Mutating an antibody Fv against a gamma-glutamylcyclotransferase family protein

The starting design was an antibody Fv that sat with loops from both chains against its target, a gamma-glutamylcyclotransferase family protein from Opitutaceae. All the structures and outcomes here were computed, and none was measured.

Target sequence: MTLPRHRHVHRLFVYGTLMRGESNHRLMAGHRFVTRARTLARYRLYNLGDYPGMVEDPVNPLSVEGEIWEVDAAGLAALDAFEGVAEALYARVPVPLAPPHADLAVDGYLYLRPVTGAADIGGRWR

Starting design: VH: QVQLVQSGAEVKKPGSSVKVSCKASGYTFTNYAINWVRQAPGQGLEWMGRVFIYNGVTDYAEKFKKRVTITADKSTSTAYMELSSLRSEDTAVYYCARELSKSIAFAYWGQGTLVTVSS VL: EIVLTQSPDFQSVTPKEKVTITCSANSAIKNFYWYQQKPDQSPKLWVHGASTLASGVPSRFSGSGSGTDFTLTINSLEAEDAATYYCHHMSNYSSTFGGGTKVEIK

The two are predicted to dock like this:
């Protein structure tokens, strides 16, 4: 008998300051890096100061570059708090990925506040 | 409201150690990193290191790496900075500072702790 | 290792005049901040993200720059602006402050 894979792990797509080499990456310590990936062309990034926000853009969509990580429940709760999910700064939602990772189920953080006045930075944080 | 309250001033002899505390209140302690910064009299700011509270991971400035230990106690919401093998040039005000949620800017600072190293 | 060089070290400026403080990095940086410190006080976050004023900072201040060259400007100096200003870089592994710029009223 085999248990369903991923029953006890959560997959996250990260595209900003949590990535390897980025300013908040230490928050990922103890979690497992899986691979680099891109989203389907559905999104754009905005510069929100010294961190990015991913929003849906049905008119001029791009693939967003990022990384897939596996985290445990405690790590996911800490990252949701860091992302201000309870304050509706970001929402953690399913994020469709481009090939070759299209069959991986991942969540990512969508920015929920207005981006008026923020710089459009396309599909890559830096 | 966020507060960082540090332990009181200390006078130390060369060769000894000092451990400065930083008690946090008004927020969830495990959600933010604590940084330590010092300032010698009449001098600029000098970063010493930080601790990520929820996983205990530390980063130290190369200058202090062999002499500094930064820790945290989640049960008391208190971070500590210990500097060993003290010298007279370690005479400084030592600050703790908390990062912002999404930014690593130091938005909240303790009141500072004067450590005087004299023979 | 990132090195931040502030200029000038010291300015004495007539009230209502413009103050310009520069900070240069030895290589491109992404996370850049300004702090204000008055005598016998803790530093205060003044500008984050190179150009975003912290809460309560007067609009006579502005920050600009990217890459290696950053500027803090006070467009009309007030008496309460007399302070030392520090630039700051933070990476995943390390942090660096500039040497500071002391601004006084002439």
């Amino acid at each position: 008998m085999t248990l369903p894979r991923h029953r006890h792990v959560h997959r996250l797509f990260v595209y900003g300051t949590l990535m390897r080499g980025e300013s908040n990456h230490r928050l990922m310590a103890g979690h497992r890096f899986v691979t680099r990936a891109r989203t389907l062309a559905r999104y754009r990034l905005y510069n929100l100061g010294d961190y990015p926000g991913m929003v849906e853009d049905p008119v001029n969509p791009l693939s967003v570059e990022g990384e897939i990580w596996e985290v445990d429940a405690a790590g996911l709760a800490a990252l949701d708090a860091f992302e201000g999910v309870a304050e509706a700064l970001y929402a953690r939602v399913p994020v469709p990925l481009a090939p070759p990772h299209a069959d991986l189920a991942v969540d990512g953080y969508l920015y929920l506040r207005p981006v008026t006045g923020a710089a459009d930075i396309g599909g890559r944080w830096r | 409201q966020v507060q960082l309250v540090q332990s009181g001033a200390e006078v130390k002899k060369p060769g000894s150690s000092v451990k400065v505390s930083c008690k946090a209140s008004g927020y969830t302690f495990t959600n933010y990193a604590i940084n330590w910064v010092r300032q010698a009299p009449g001098q600029g700011l000098e970063w010493m290191g930080r601790v990520f509270i929820y996983n205990g991971v530390t980063d130290y400035a190369e200058k202090f790496k062999k002499r500094v230990t930064i820790t945290a106690d989640k049960s008391t919401s208190t971070a500590y900075m210990e500097l060993s093998s003290l010298r007279s040039e370690d005479t400084a005000v030592y600050y703790c500072a908390r990062e912002l949620s999404k930014s690593i800017a130091f938005a909240y600072w303790g009141q500072g702790t004067l450590v005087t190293v004299s023979s | 290792e990132i090195v931040l060089t502030q200029s000038p070290d010291f300015q004495s400026v007539t009230p209502k005049e413009k103050v310009t403080i520069t900070c240069s990095a030895n290589s491109a940086i992404k996370n850049f901040y300004w702090y204000q410190q008055k005598p016998d006080q803790s530093p205060k976050l003044w500008v984050h993200g190179a150009s975003t004023l912290a809460s309560g900072v007067p609009s006579r201040f502005s920050g600009s720059g990217s890459g290696t060259d950053f500027t803090l400007t006070i467009n009309s100096l007030e008496a309460e602006d007399a302070a030392t200003y520090y630039c700051h870089h933070m990476s995943n592994y390390s942090s660096t402050f500039g040497g500071g710029t002391k601004v006084e009223i002439k």

Numbering runs sequentially along each chain, and antibody residues are marked heavy or light. Much of the starting interface gathered around target R26. Heavy D59 formed a salt bridge with it, heavy N55 and light N92 hydrogen-bonded to its backbone, and heavy F52, heavy V57 and light Y93 lay against it. From CDR-H3, heavy K102 reached among target Y51, F82 and Y90 to pair with target E83. Heavy S103 and light Y33 hydrogen-bonded to target D50, while CDR-L1 also met target E22 and R126.

The first variant, heavy F106L in CDR-H3, was strongly favored by the calculation and became the baseline. Neither side chain kept a steady contact with the target. Elsewhere, heavy R50 gained a hydrogen bond to the backbone of target S23, heavy D59 settled against target R26, and light Y93 met target H25. The smaller residue may have let the loops adjust, but that is an inference.

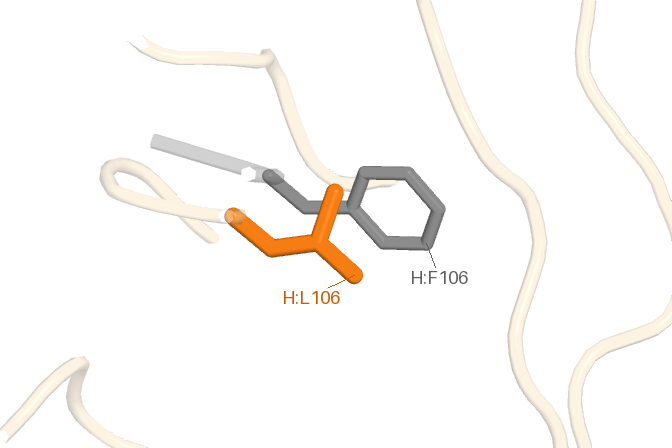
Heavy F106L, with no target residue near enough to draw; close-ups show the old side chain in gray, the new in orange and target residues in blue. In every panel, a dashed line is a polar contact in that particular model; only those that persist from model to model count as bonds in the text.

Heavy Y54I, in CDR-H2, was neither favored nor disfavored, so the baseline stood. Tyrosine and isoleucine both rested on target A78, suggesting that either could cover this small nonpolar spot on a helix.

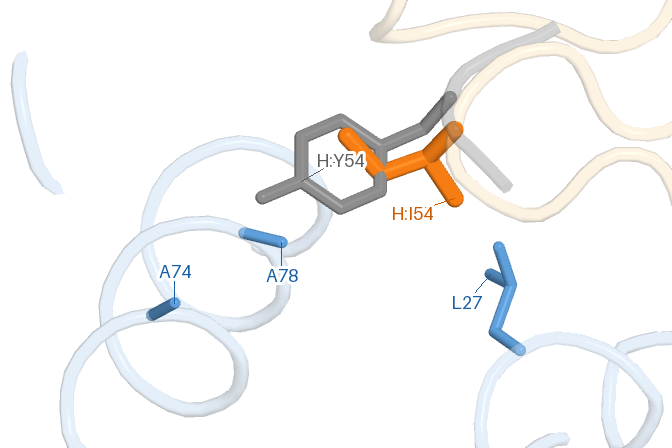
Heavy Y54I with target L27, A74 and A78.

The calculation favored heavy S101N + light A50V + light T52L, and all three were carried forward. Heavy N101 grazed target F82 as well as Y51 and L89, which the serine had already brushed. In CDR-L2, light L52 just reached target L48 and G49, while light position 50 stayed out of contact. Light H48 replaced light Y33 as a partner of target D50, and heavy K102 lost its packing against target E83. The gain could not be assigned to any one mutation.

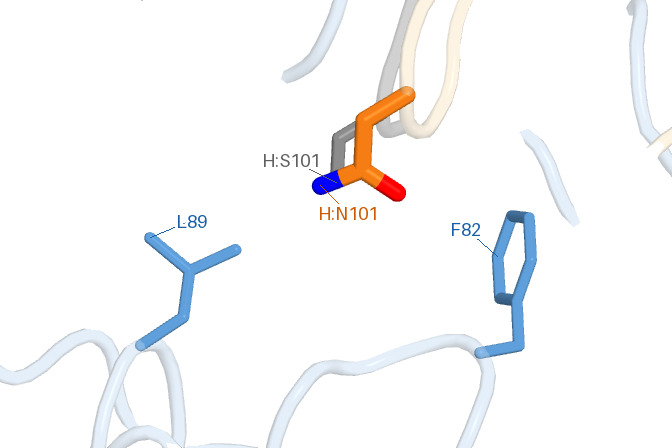
Heavy S101N with target F82 and L89.

Light M90D, in CDR-L3, was favored and joined the baseline. Neither methionine nor aspartate engaged the target steadily. Nearby, light Y93 gained a hydrogen bond to the backbone of target E22, while heavy R50 lost its bond to target S23 and some heavy-chain packing on target L27 and R26 disappeared. This mixed exchange did not clearly explain the result.

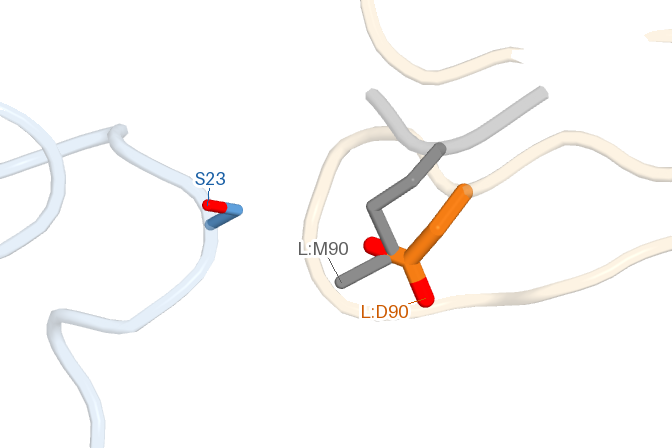
Light M90D with target S23.

Heavy S103L, in CDR-H3, was strongly disfavored by the calculation and was dropped. The serine had sat against target D50 and hydrogen-bonded to it, a bond that a leucine side chain cannot make. Removing that polar partner with nothing to replace it may have been the cost, but the variant could not be placed reliably on the target, so its contacts were unknown.

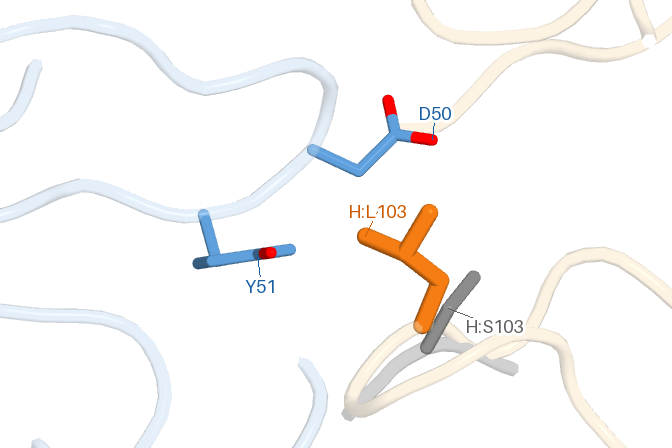
Heavy S103L with target D50 and Y51.

With light N31H + light H48R + light Y93K, the design was strongly disfavored, and the baseline held. Light Y93 had hydrogen-bonded to the backbone of target G21 and E22 and leaned on target H25 and R26; lysine kept none of this. Light position 31 traded its bond to target R126 for contact with target S23. In the framework, light R48 formed a salt bridge with target D50, where histidine had made a hydrogen bond, and bonded to the backbone of target L48. The pose shifted, bringing heavy R50 near the similarly positive target R26. The new salt bridge evidently did not offset the other changes, though no single mutation could be blamed.

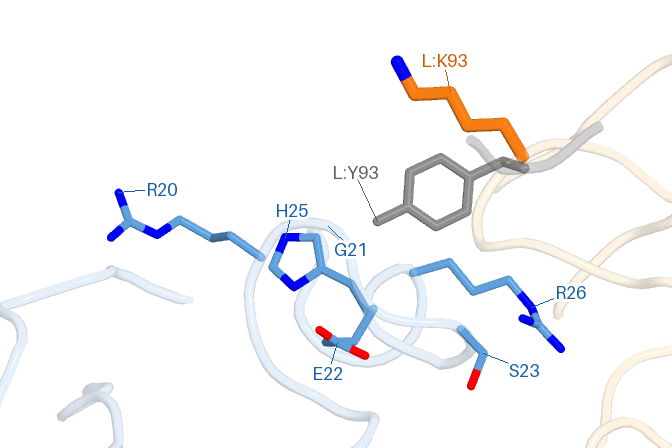
Light Y93K with the target stretch around G21, E22, H25 and R26.

The calculation disfavored heavy D59T, in CDR-H2, and the aspartate stayed. Its salt bridge with target R26 gave way to a glancing touch from the neutral threonine. The pose moved, and heavy F52, N55 and V57 all lost their hold on that arginine while heavy R50 came close to it. Heavy N31 did gain contacts with target A81 and E87, but the negative charge seemed to matter more, perhaps by holding target R26 in its cradle.

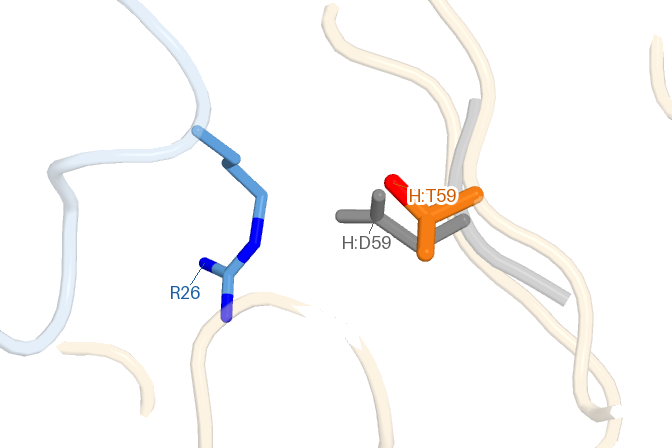
Heavy D59T with target R26, the old binder overlaid on the new pose.

Light Y93R, in CDR-L3, was disfavored and set aside. Arginine only brushed target R26 and A29, giving up the tyrosine's ring packing and its bonds to the target backbone. Again the pose shifted, and heavy F52, N55 and V57 let go of target R26. A positive side chain was probably a poor neighbor for that arginine, which would also fit the earlier lysine variant.

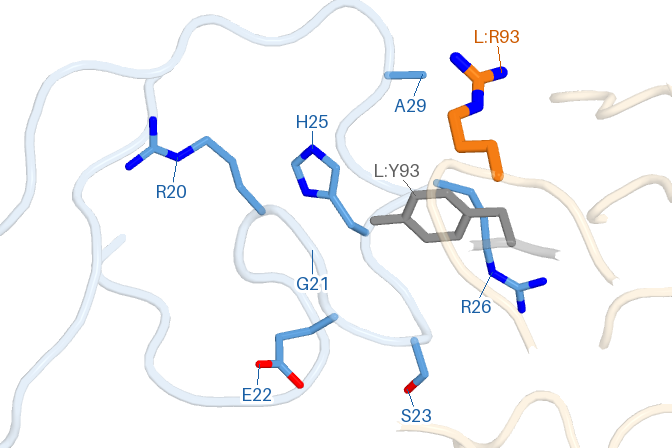
Light Y93R with target residues including G21, E22, H25, R26 and A29.

Heavy S103L + heavy A105P + light N31S was favored by the calculation and became the baseline. In a shifted pose, heavy position 103 left target D50, and its leucine lay against target Y51 and L89, more suitable company for a hydrocarbon. Light position 31 switched its hydrogen bond from target R126 to target D50. Heavy P105, like the alanine before it, made no steady contact. Heavy N31 and Y32 gained packing along target A77, A78 and A81, while heavy K102 lost its backbone bond to target N24 and light H48 its bond to target D50.

So the leucine that was strongly disfavored alone was accommodated in company. Perhaps proline restricted the shape of CDR-H3, or light S31 supplied the missing partner for target D50; no variant separated these possibilities.

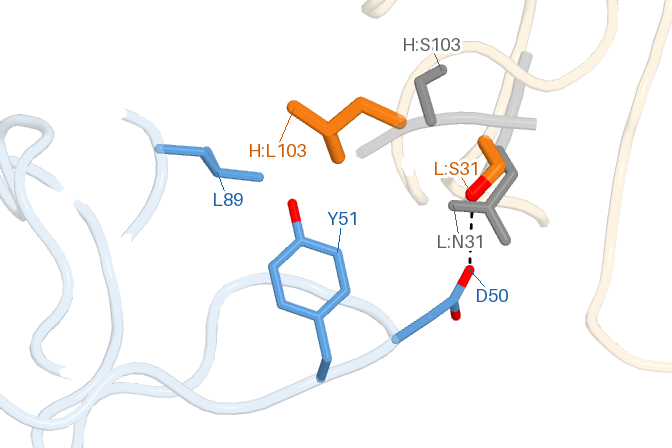
Heavy S103L + light N31S with target D50, Y51 and L89, the old binder overlaid on the new pose.

Heavy Y54L made little difference to the calculation and was not kept. By now the tyrosine lay against target H31, A74, G75 and A78 and hydrogen-bonded to target D72. Leucine retained only target A74, and heavy N55 lost its bond to the backbone of target A29. The contacts did not explain why these losses cost so little.

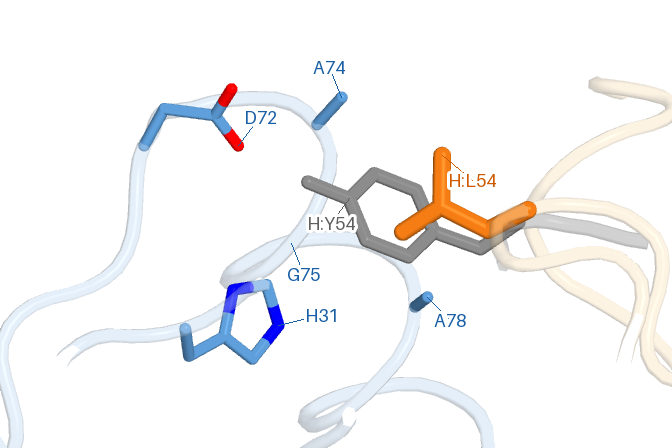
Heavy Y54L with target H31, D72, A74, G75 and A78.

Heavy L100K + light L52T + light Y93F came out about level with the baseline, which remained in place. Heavy K100 rested on target E87 as leucine had, without forming the salt bridge their charges might suggest. Light position 52 had no steady contact either way, and the ring at light position 93 moved from target R26 to target S23.

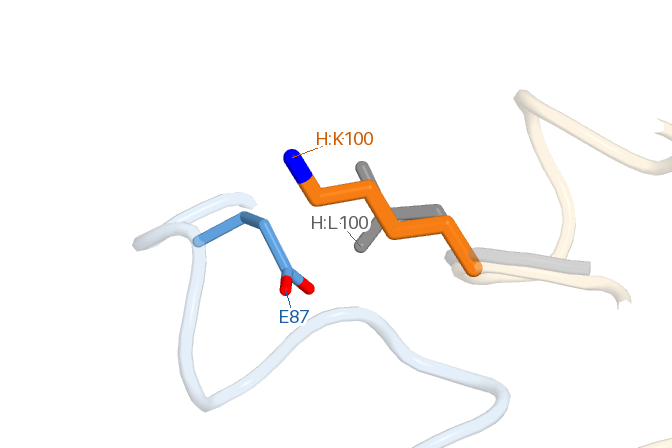
Heavy L100K with target E87.

For light Y93I, the calculation showed no clear preference, and tyrosine was retained. Isoleucine gave up the contact with target R26 and made no other. In this pose the tyrosine no longer bonded to the target backbone, so there may have been less to lose, and isoleucine brought no positive charge.

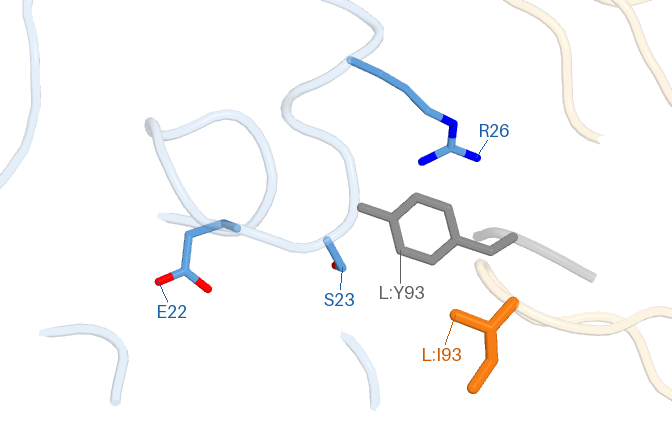
Light Y93I with target E22, S23 and R26.

Heavy Y54F + heavy L103Y + light Y93H was disfavored, leaving the baseline unchanged. Heavy F54 kept the ring's packing but, lacking a hydroxyl, lost the bond to target D72. Heavy Y103 touched target L89 but no longer Y51, and heavy K102 lost contact with target L89. Light H93 left target R26 and only skimmed target S23. Since the other two positions had tolerated substitutions, the bulkier residue at heavy 103 was a plausible cause, though it was never tested alone.

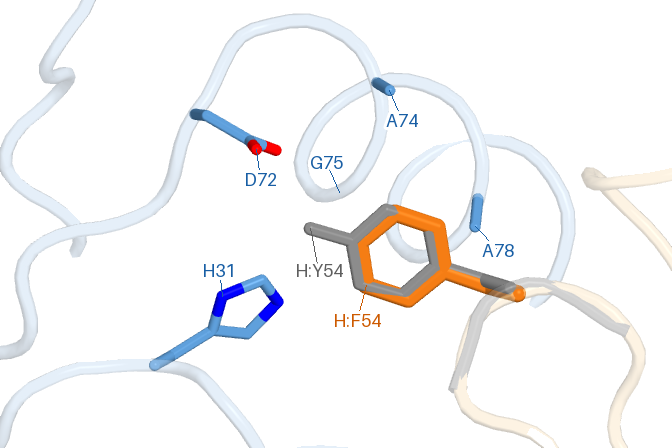
Heavy Y54F with target H31, D72, A74, G75 and A78.

Heavy N55Q + heavy D59K + heavy L100G was strongly disfavored by the calculation and discarded. The longer heavy Q55 lay on target L27 instead of bonding to the backbone of target R26 and A29. Heavy K59 reversed the charge that had paired with target R26 and only grazed target S23 and N24. Heavy G100 kept little of leucine's contact with target E87, and light N92 lost its backbone bond to target R26. The charge reversal fitted the result for heavy D59T, but all three mutations may have contributed.

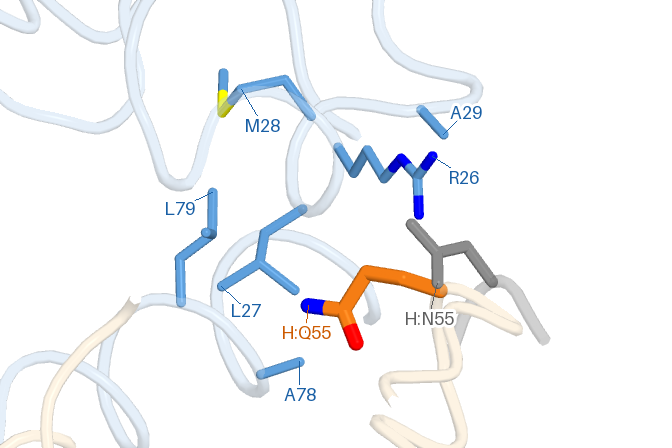
Heavy N55Q with target R26, L27, M28, A29, A78 and L79.

The best design overall therefore carried heavy S101N + S103L + A105P + F106L and light N31S + A50V + T52L + M90D. The calculation strongly favored it over the start, and its interface was predicted with confidence.

Final design: VH: QVQLVQSGAEVKKPGSSVKVSCKASGYTFTNYAINWVRQAPGQGLEWMGRVFIYNGVTDYAEKFKKRVTITADKSTSTAYMELSSLRSEDTAVYYCARELNKLIPLAYWGQGTLVTVSS VL: EIVLTQSPDFQSVTPKEKVTITCSANSAIKSFYWYQQKPDQSPKLWVHGVSLLASGVPSRFSGSGSGTDFTLTINSLEAEDAATYYCHHDSNYSSTFGGGTKVEIK

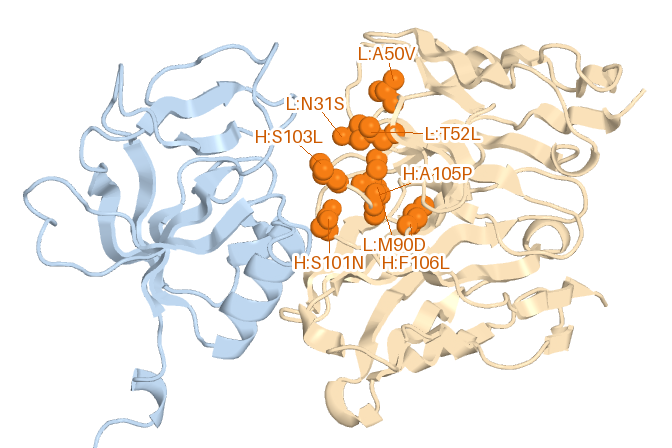
The final complex, with the target in pale blue, the binder in pale orange and side chains that differ from the start as orange spheres.

What, then, did this target want from a binder? The predictions favored a cradle for target R26, with an acidic residue at heavy 59 as its best-supported feature. Around it were nonpolar packing from heavy F52 and V57, a short amide at heavy 55 bonding to the target backbone, and a backbone bond from light N92. On the target's aromatic patch, heavy K102 offered a long side chain ending in a charge for target E83, although that lysine was never varied.

The predictions also favored a polar partner for target D50, ultimately light S31, with leucine at heavy 103 against target Y51 and L89 only alongside its companion mutations. Heavy L100 and N101 met target E87, and leucine was preferred to phenylalanine at heavy 106, away from direct contact. Heavy 54 tolerated aliphatic replacements, as light 93 tolerated isoleucine in the final pose. The things to avoid, by these predictions, were removing the negative charge at heavy 59, placing positive side chains beside target R26, and exchanging the serine at heavy 103 for leucine on its own.